Designing a minibinder against a Nocardiopsis inositol monophosphatase family protein

The target is an inositol monophosphatase family protein from Nocardiopsis.

Target sequence: MTGSATGTAGAHPLAEAMAAAVVEVGGLLREWRSDADARSGAWEGSQFKARADAMAHRALSERLTAIDGRIPVVSEEDPESLRGERPHRYWLIDPVDGTASYVHGFPGYVTQVALVDGGRPEAAAVFAPETATLYTAVRGRGAHGRVE

Starting binder sequence: QKESFSFSEFFFILSVFKQTLKVREENGSNISFDDFKKIAEEELKKRGFPPDSLSDEKKKELFDFVN

This is the structural model for those sequences.
Amino acid sequence: MTGSATGTAGAHPLAEAMAAAVVEVGGLLREWRSDADARSGAWEGSQFKARADAMAHRALSERLTAIDGRIPVVSEEDPESLRGERPHRYWLIDPVDGTASYVHGFPGYVTQVALVDGGRPEAAAVFAPETATLYTAVRGRGAHGRVE
Amino acid sequence: QKESFSFSEFFFILSVFKQTLKVREENGSNISFDDFKKIAEEELKKRGFPPDSLSDEKKKELFDFVN
């Protein structure tokens, strides 16, 4: 893409790719939710939420690694990623935020990712699958919302 | 100005984005920091947090990040 020369804040080189990743994983979450076996098969309270979170974590991590394999993924769904020294630059993900809403059929869950550099967010993408709303932010460019 | 954001603070941005965009559309103009602050404090309250659980410095940095 050749949009990097167009604005004072500039296009962030990873922003479109990370946005595409959360949209795709959000779509998977919505599909998994429609599958009666997936929704009712392993109903153990937090274990069921852990399975949906773990599946989305894996799907999102694979996509983010494909964008740039040098940037580590940090996630509450991967306790090992939280133990060592925090990297200077990393993906911070919450693959399913609002797991209670997801499990109970409410529409308020999201898939989200931030690119963190030096302890501050550099870019973010958040997707709400049930309303197909994508929110993005890039430092210096502000936040934007659109329906996919 | 160089404050680290926690993961909880980042999740909070989604709620504020929706309300901020709604207010901008209804008013036909950009919102002020005072209006952003009211939105953010209402969203904190909805989640059971005191309105001062984010410092004004963090609210301002978040406003600049999302605005």

All complexes described here are computer models, and every binding outcome is predicted from them rather than measured.

1. The starting design is our first template, the best design so far. Its Phe17, in helix 1, rests on the target's Tyr135, Ala137 and Ala143, while Glu61, in helix 3, forms a salt bridge with the target's Arg120. What do F17L and E61D do together? Prediction: The pair is neutral, so the template stays. Leu17 retains the target's Tyr135 and Ala143, and Asp61 pairs with both Arg120 and Arg139. Preserving hydrophobic character and charge probably preserves each position's role.

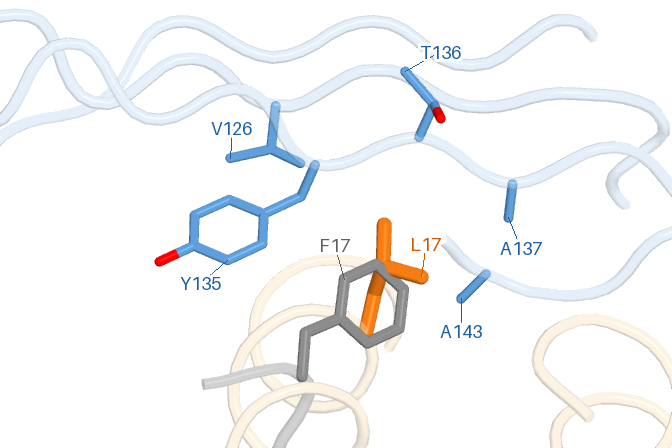
F17L near the target's Tyr135, Ala137 and Ala143, with the old side chain gray, the new one orange and target residues blue. These views use one predicted model apiece and draw its polar contacts as dashes; a bond that most other predictions lack is treated as absent in the text.

2. In helix 1, the binder's Phe11 grazes the target's Gln112, and Leu21 lies against the target's Tyr135. How does binding respond to F11L with L21W? Prediction: Predicted affinity decreases sharply, and both replacements are dropped. The model finds no reliable placement for this variant. A bulky tryptophan may crowd Tyr135, though the two effects cannot be separated.

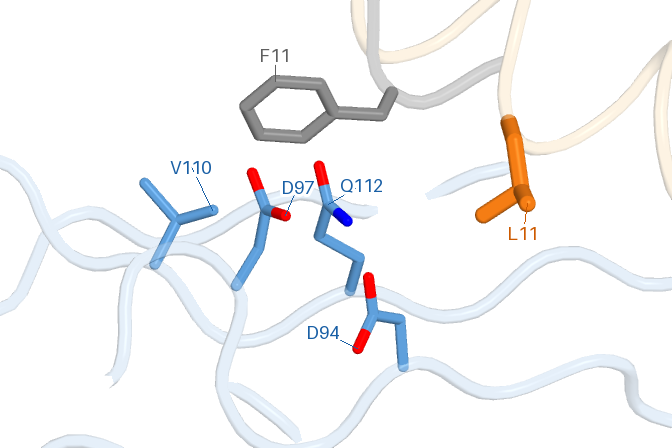
F11L with the target's Asp94, Asp97, Val110 and Gln112.

3. The binder's Ser4, in the opening loop, only brushes the target's Gly119, much as Phe11 brushes Gln112. What follows from S4P and F11K? Prediction: Predicted binding is about the same, and neither is kept. Pro4 lightly touches the target's Arg86, Lys11 forms salt bridges with Asp94 and Asp97, and the binder's Phe5 and Phe10 gain hydrophobic contacts. The new charge pairs may only repay the cost of drawing those groups out of water.

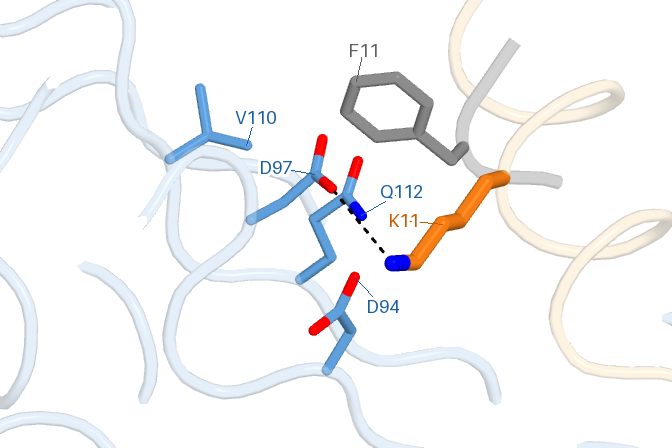
F11K with the target's Asp94, Asp97, Val110 and Gln112.

4. The binder's Phe7, in helix 1, sits against the target's Leu92, and Glu61 pairs with the target's Arg120. Do F7L and E61F help or hurt? Prediction: They are expected to make little difference, leaving the template in place. Leu7 meets the target's Val74, Leu82 and Arg86, Phe61 lies along Arg120 and Pro121, and the binder's Lys18 reaches the target's Val126. The added packing may offset the lost salt bridge.

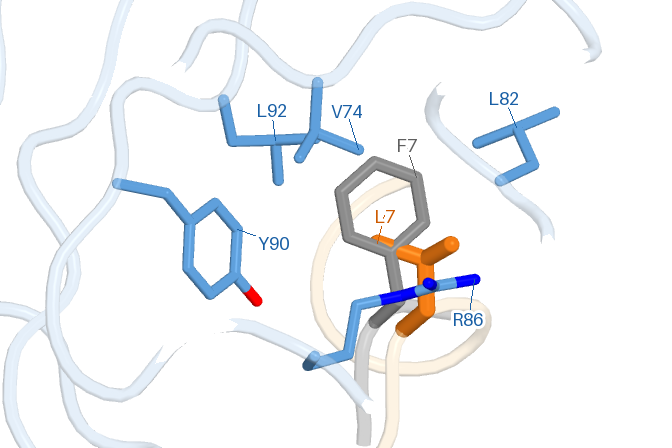
F7L with the target's Val74, Leu82, Arg86 and Leu92, the old binder overlaid on the new pose.

5. The binder's Val66, in helix 3, touches the target's Ala143, and their backbones share a hydrogen bond. What is the effect of V66H? Prediction: This replacement is predicted to diminish binding greatly and is discarded. No dependable pose emerges. Histidine has the same backbone groups as valine, so its larger, more polar side chain presumably hinders the close approach that the bond requires.

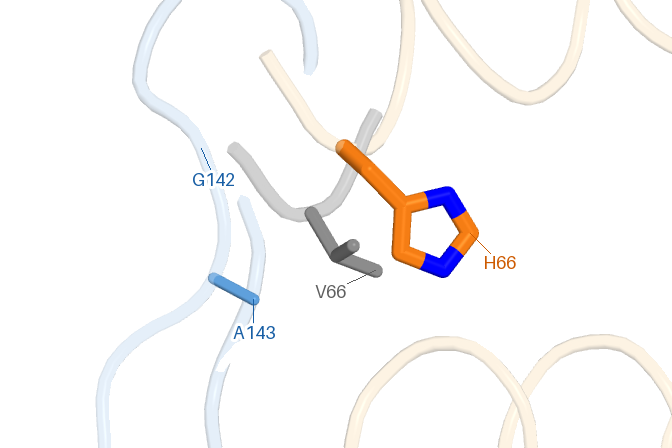
V66H beside the target's Gly142 and Ala143.

6. The binder's Glu3, in the opening loop, skims the target's Gly119 and Arg120, while Leu14, in helix 1, contacts the target's Val126. How do E3V and L14I fare? Prediction: Predicted binding is weaker, so the template stands. The variant's position on the target is uncertain. Losing a negative charge near Arg120 could be responsible, as could isoleucine's branching close to the helix backbone.

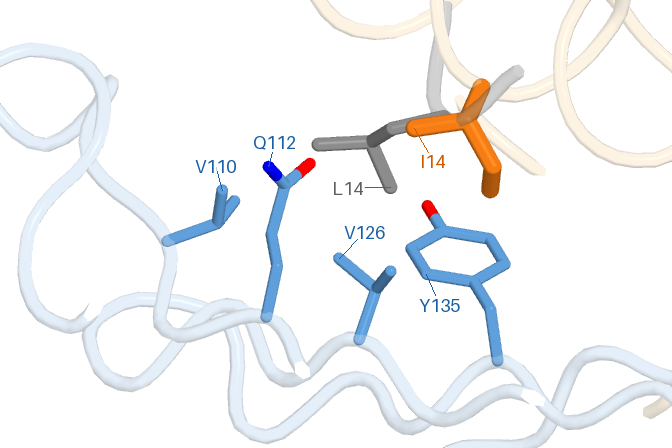
L14I with the target's Val110, Gln112, Val126 and Tyr135.

7. The template still has Phe11 in slight contact with the target's Gln112. What happens with F11D alone? Prediction: It is predicted to be deleterious and is not adopted. The complex cannot be modeled with confidence, but step 3 suggests a reason. Lysine here reaches the target's Asp94 and Asp97, so an aspartate would probably be repelled by them.

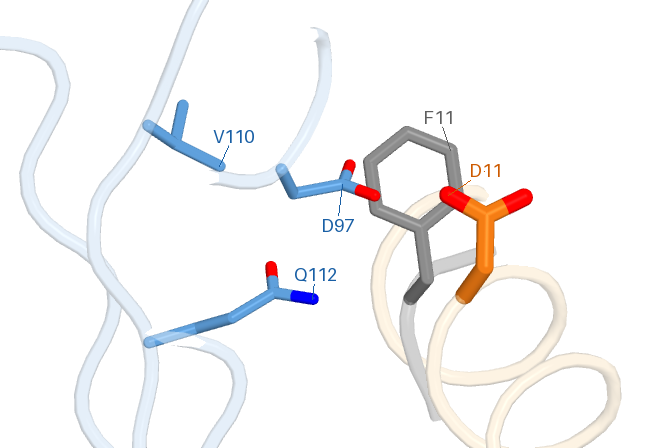
F11D with the target's Asp97, Val110 and Gln112.

8. F11Y adds a hydroxyl to the same binder ring, the one that grazes the target's Gln112. Does binding change? Prediction: Predicted affinity holds roughly steady, and Phe11 remains. Tyr11 forms a hydrogen bond with the target's Asp94. A hydrogen-bond donor suits an acidic neighbor, but this bond may simply replace one that each partner makes with water.

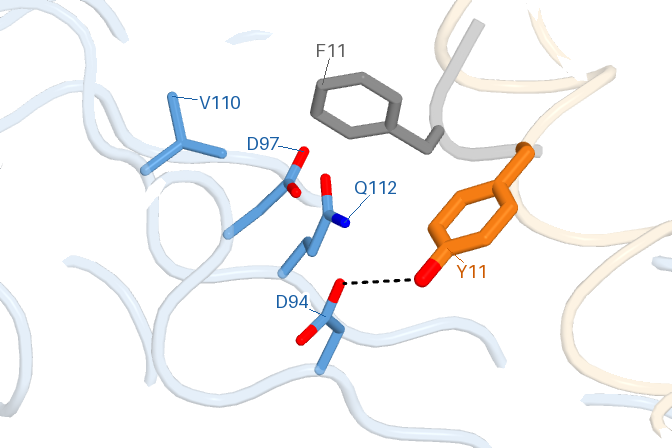
F11Y with the target's Asp94, Asp97, Val110 and Gln112.

9. The binder's Glu61 both lies against the target's Arg120 and pairs with its charge. What does E61L do? Prediction: The replacement is predicted to be neutral and is not carried forward. Leu61 keeps the contact with Arg120, although it cannot form a salt bridge. Together with step 4, this suggests that nonpolar packing along the arginine serves about as well as charge pairing.

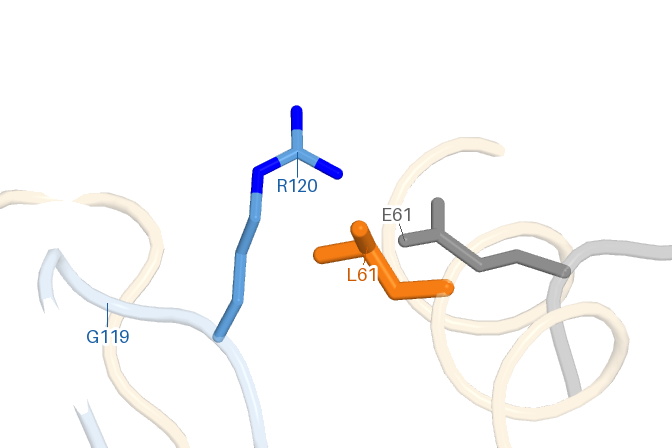
E61L beside the target's Gly119 and Arg120.

10. The binder's Gln1 has no lasting contact with the target, while Phe65, in helix 3, nestles among the target's Pro121, Glu122, Ala137, Val138 and Arg139. What comes of Q1V with F65R? Prediction: Predicted binding is much weaker, and the template is retained. No convincing bound arrangement is found. F65R is the likelier cause, since it trades a well-packed ring for a positive charge near Arg139, but it is not tested alone.

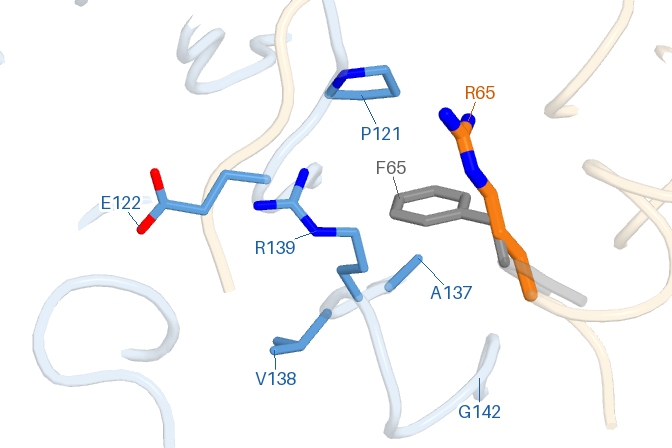
F65R with the target's Pro121, Glu122, Ala137, Val138 and Arg139, the variant overlaid on the earlier design's pose.

11. The binder's Glu3 makes only glancing contact with the target's Gly119 and Arg120. How does E3Y affect binding? Prediction: It is expected to hurt, so Glu3 stays. The variant has no well-defined pose, and such slight original contacts do not explain the loss. Both this step and step 6 remove the negative charge, which hints at a longer-range attraction to Arg120.

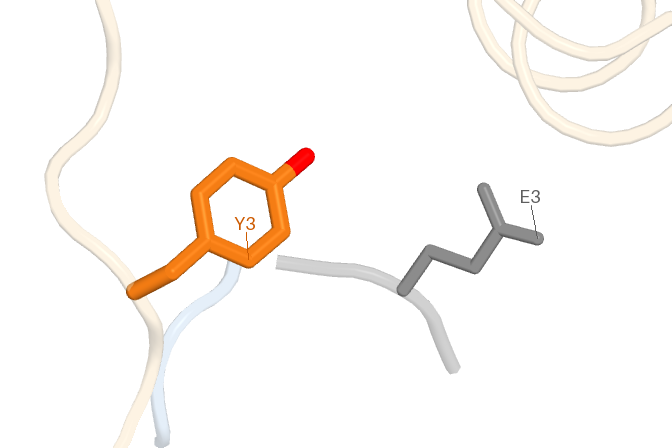
E3Y with the variant overlaid on the earlier design's pose, and no target residue near enough to be drawn.

12. E61K puts lysine in place of the binder glutamate that pairs with the target's Arg120. What is the result? Prediction: Predicted affinity decreases, and the replacement is set aside. The model cannot settle on a pose. Because variants with aspartate, phenylalanine or leucine here hold their ground, repulsion between lysine and Arg120 is a better explanation than loss of the salt bridge.

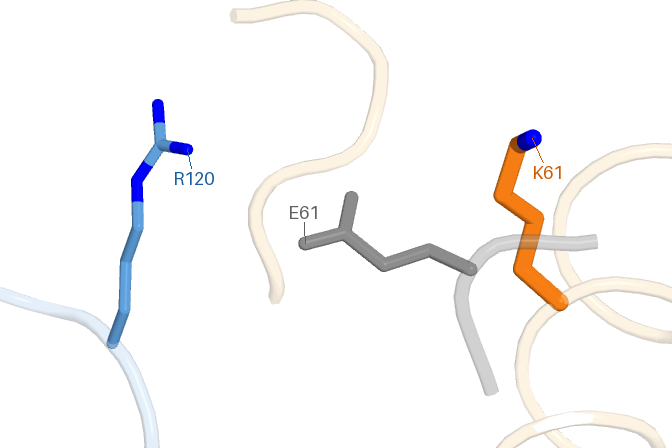
E61K beside the target's Arg120.

13. The binder's Phe10, in helix 1, rests on the target's Ala114. What does F10I bring? Prediction: It is predicted to boost binding greatly, and this variant becomes the template. Ile10 now packs against Leu92 and Val116, on neighboring strands of the target. A compact, branched side chain probably fits this hydrophobic surface better than a broad ring, allowing the helix to settle differently.

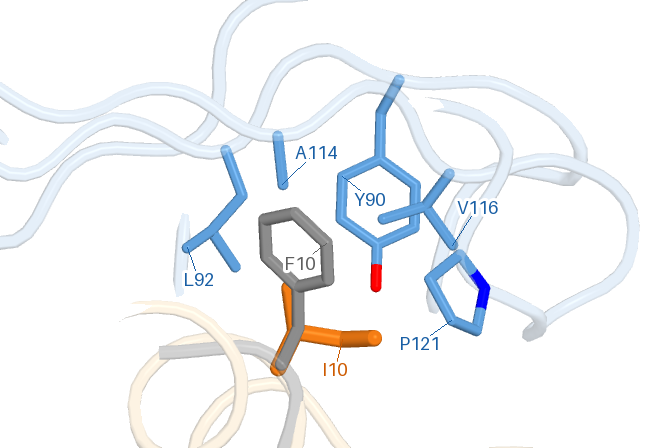
F10I with the target's Leu92, Ala114 and Val116, the old binder overlaid on the new pose.

14. In the template carrying Ile10, Phe17 touches the target's Ala124, Val126, Tyr135, Thr136 and Ala143. How does F17V compare? Prediction: Predicted binding is stronger, and Val17 joins Ile10 in the template. The valine contacts the target's Ala137 instead. A shorter contact list does not explain a gain, but a small side chain may let the helix lie more comfortably on the strands. The neutral result with leucine in step 1 involves a different template and a second replacement.

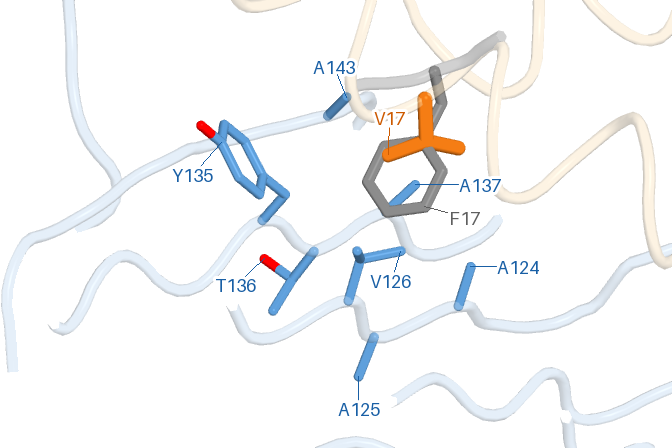
F17V with the target's Ala124, Val126, Tyr135, Thr136, Ala137 and Ala143.

15. The binder's Phe7 now sits among the target's Val74, Leu82, Arg86, Tyr90 and Leu92, and Leu14 covers the target's Gln112, Val113, Ala114, Ala124 and Val126. What do F7Y and L14I do? Prediction: Together they are predicted to diminish binding, and neither is kept. Tyr7 has the same neighbors as before, but Ile14 loses Val113 and Ala124. The binder's Phe11 also leaves the target's Glu76 and gains Ile93. Poorer packing at position 14 would fit step 6 too, though burying the tyrosine hydroxyl could also be costly.

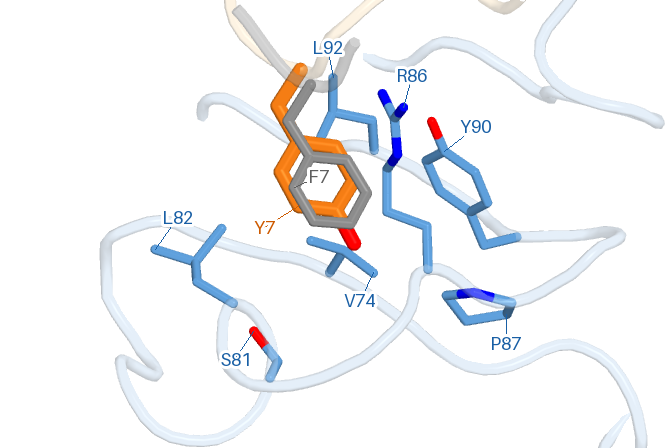
F7Y with the target's Val74, Leu82, Arg86, Tyr90 and Leu92.

16. The binder's Ile10 contacts the target's Leu92 and Val116, while Leu21 meets the target's Tyr135, Ala143 and His144. What is the effect of I10V with L21A? Prediction: Predicted affinity increases, and both replacements enter the template. The smaller residues keep the same partners. Elsewhere, the binder's Phe7, Phe11 and Val17 gain contact with the target's Pro87, Leu82 and Ala124, respectively. Reduced bulk may draw the helix closer, although neither replacement can be credited alone.

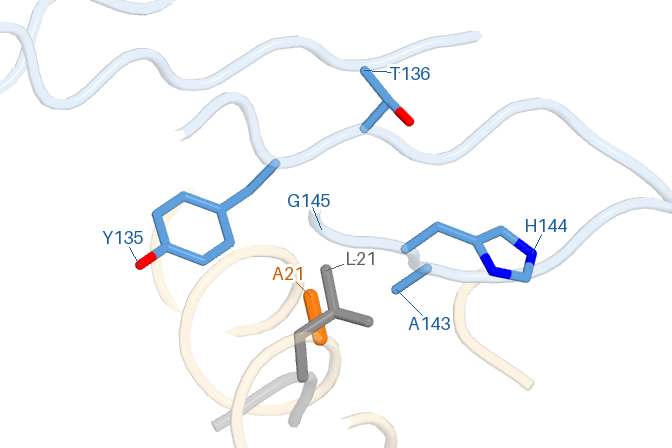
L21A with the target's Tyr135, Ala143 and His144.

The best design overall comes from step 16 and differs from the start by F10V, F17V and L21A. Its modeled interface is confident, and its predicted binding is far stronger than that of the starting design.

Final binder sequence: QKESFSFSEVFFILSVVKQTAKVREENGSNISFDDFKKIAEEELKKRGFPPDSLSDEKKKELFDFVN

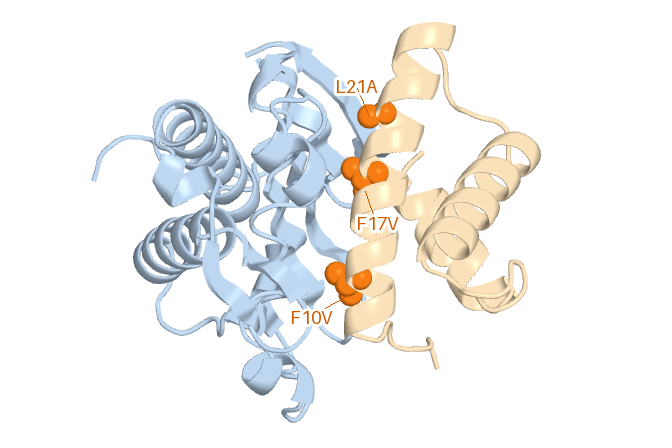
The whole final complex, with the target pale blue, the binder pale orange and side chains that differ from the start shown as orange spheres.

For this target, the predictions favor a binder helix that presents compact hydrophobic side chains to the target's strands. Position 10 suits isoleucine or valine against the target's Leu92 and Val116. Position 17 suits valine against Ala124, Thr136 and Ala137, and position 21 accommodates alanine beside Tyr135, Ala143 and His144. Larger binder residues supply the surrounding packing: Phe7 in the patch around the target's Leu82 and Leu92, and Leu14 over Ala114 and Val126.

In helix 3, the models favor keeping Phe65 against the target's Pro121 and Ala137, and Val66 with its backbone hydrogen bond to Ala143. Position 61 accepts acidic or hydrophobic side chains beside the target's Arg120. Position 11 accepts phenylalanine, tyrosine or lysine near the target's Asp94, at least on the starting template.

The predictions argue against aspartate at binder position 11, lysine at 61, histidine at 66 and tyrosine in place of Glu3. Trp21, Arg65, Ile14 and Tyr7 are also suspect, though each appears only in paired replacements. Extra salt bridges and hydrogen bonds bring no clear predicted gain here, whereas every predicted improvement comes from making hydrophobic side chains on helix 1 smaller.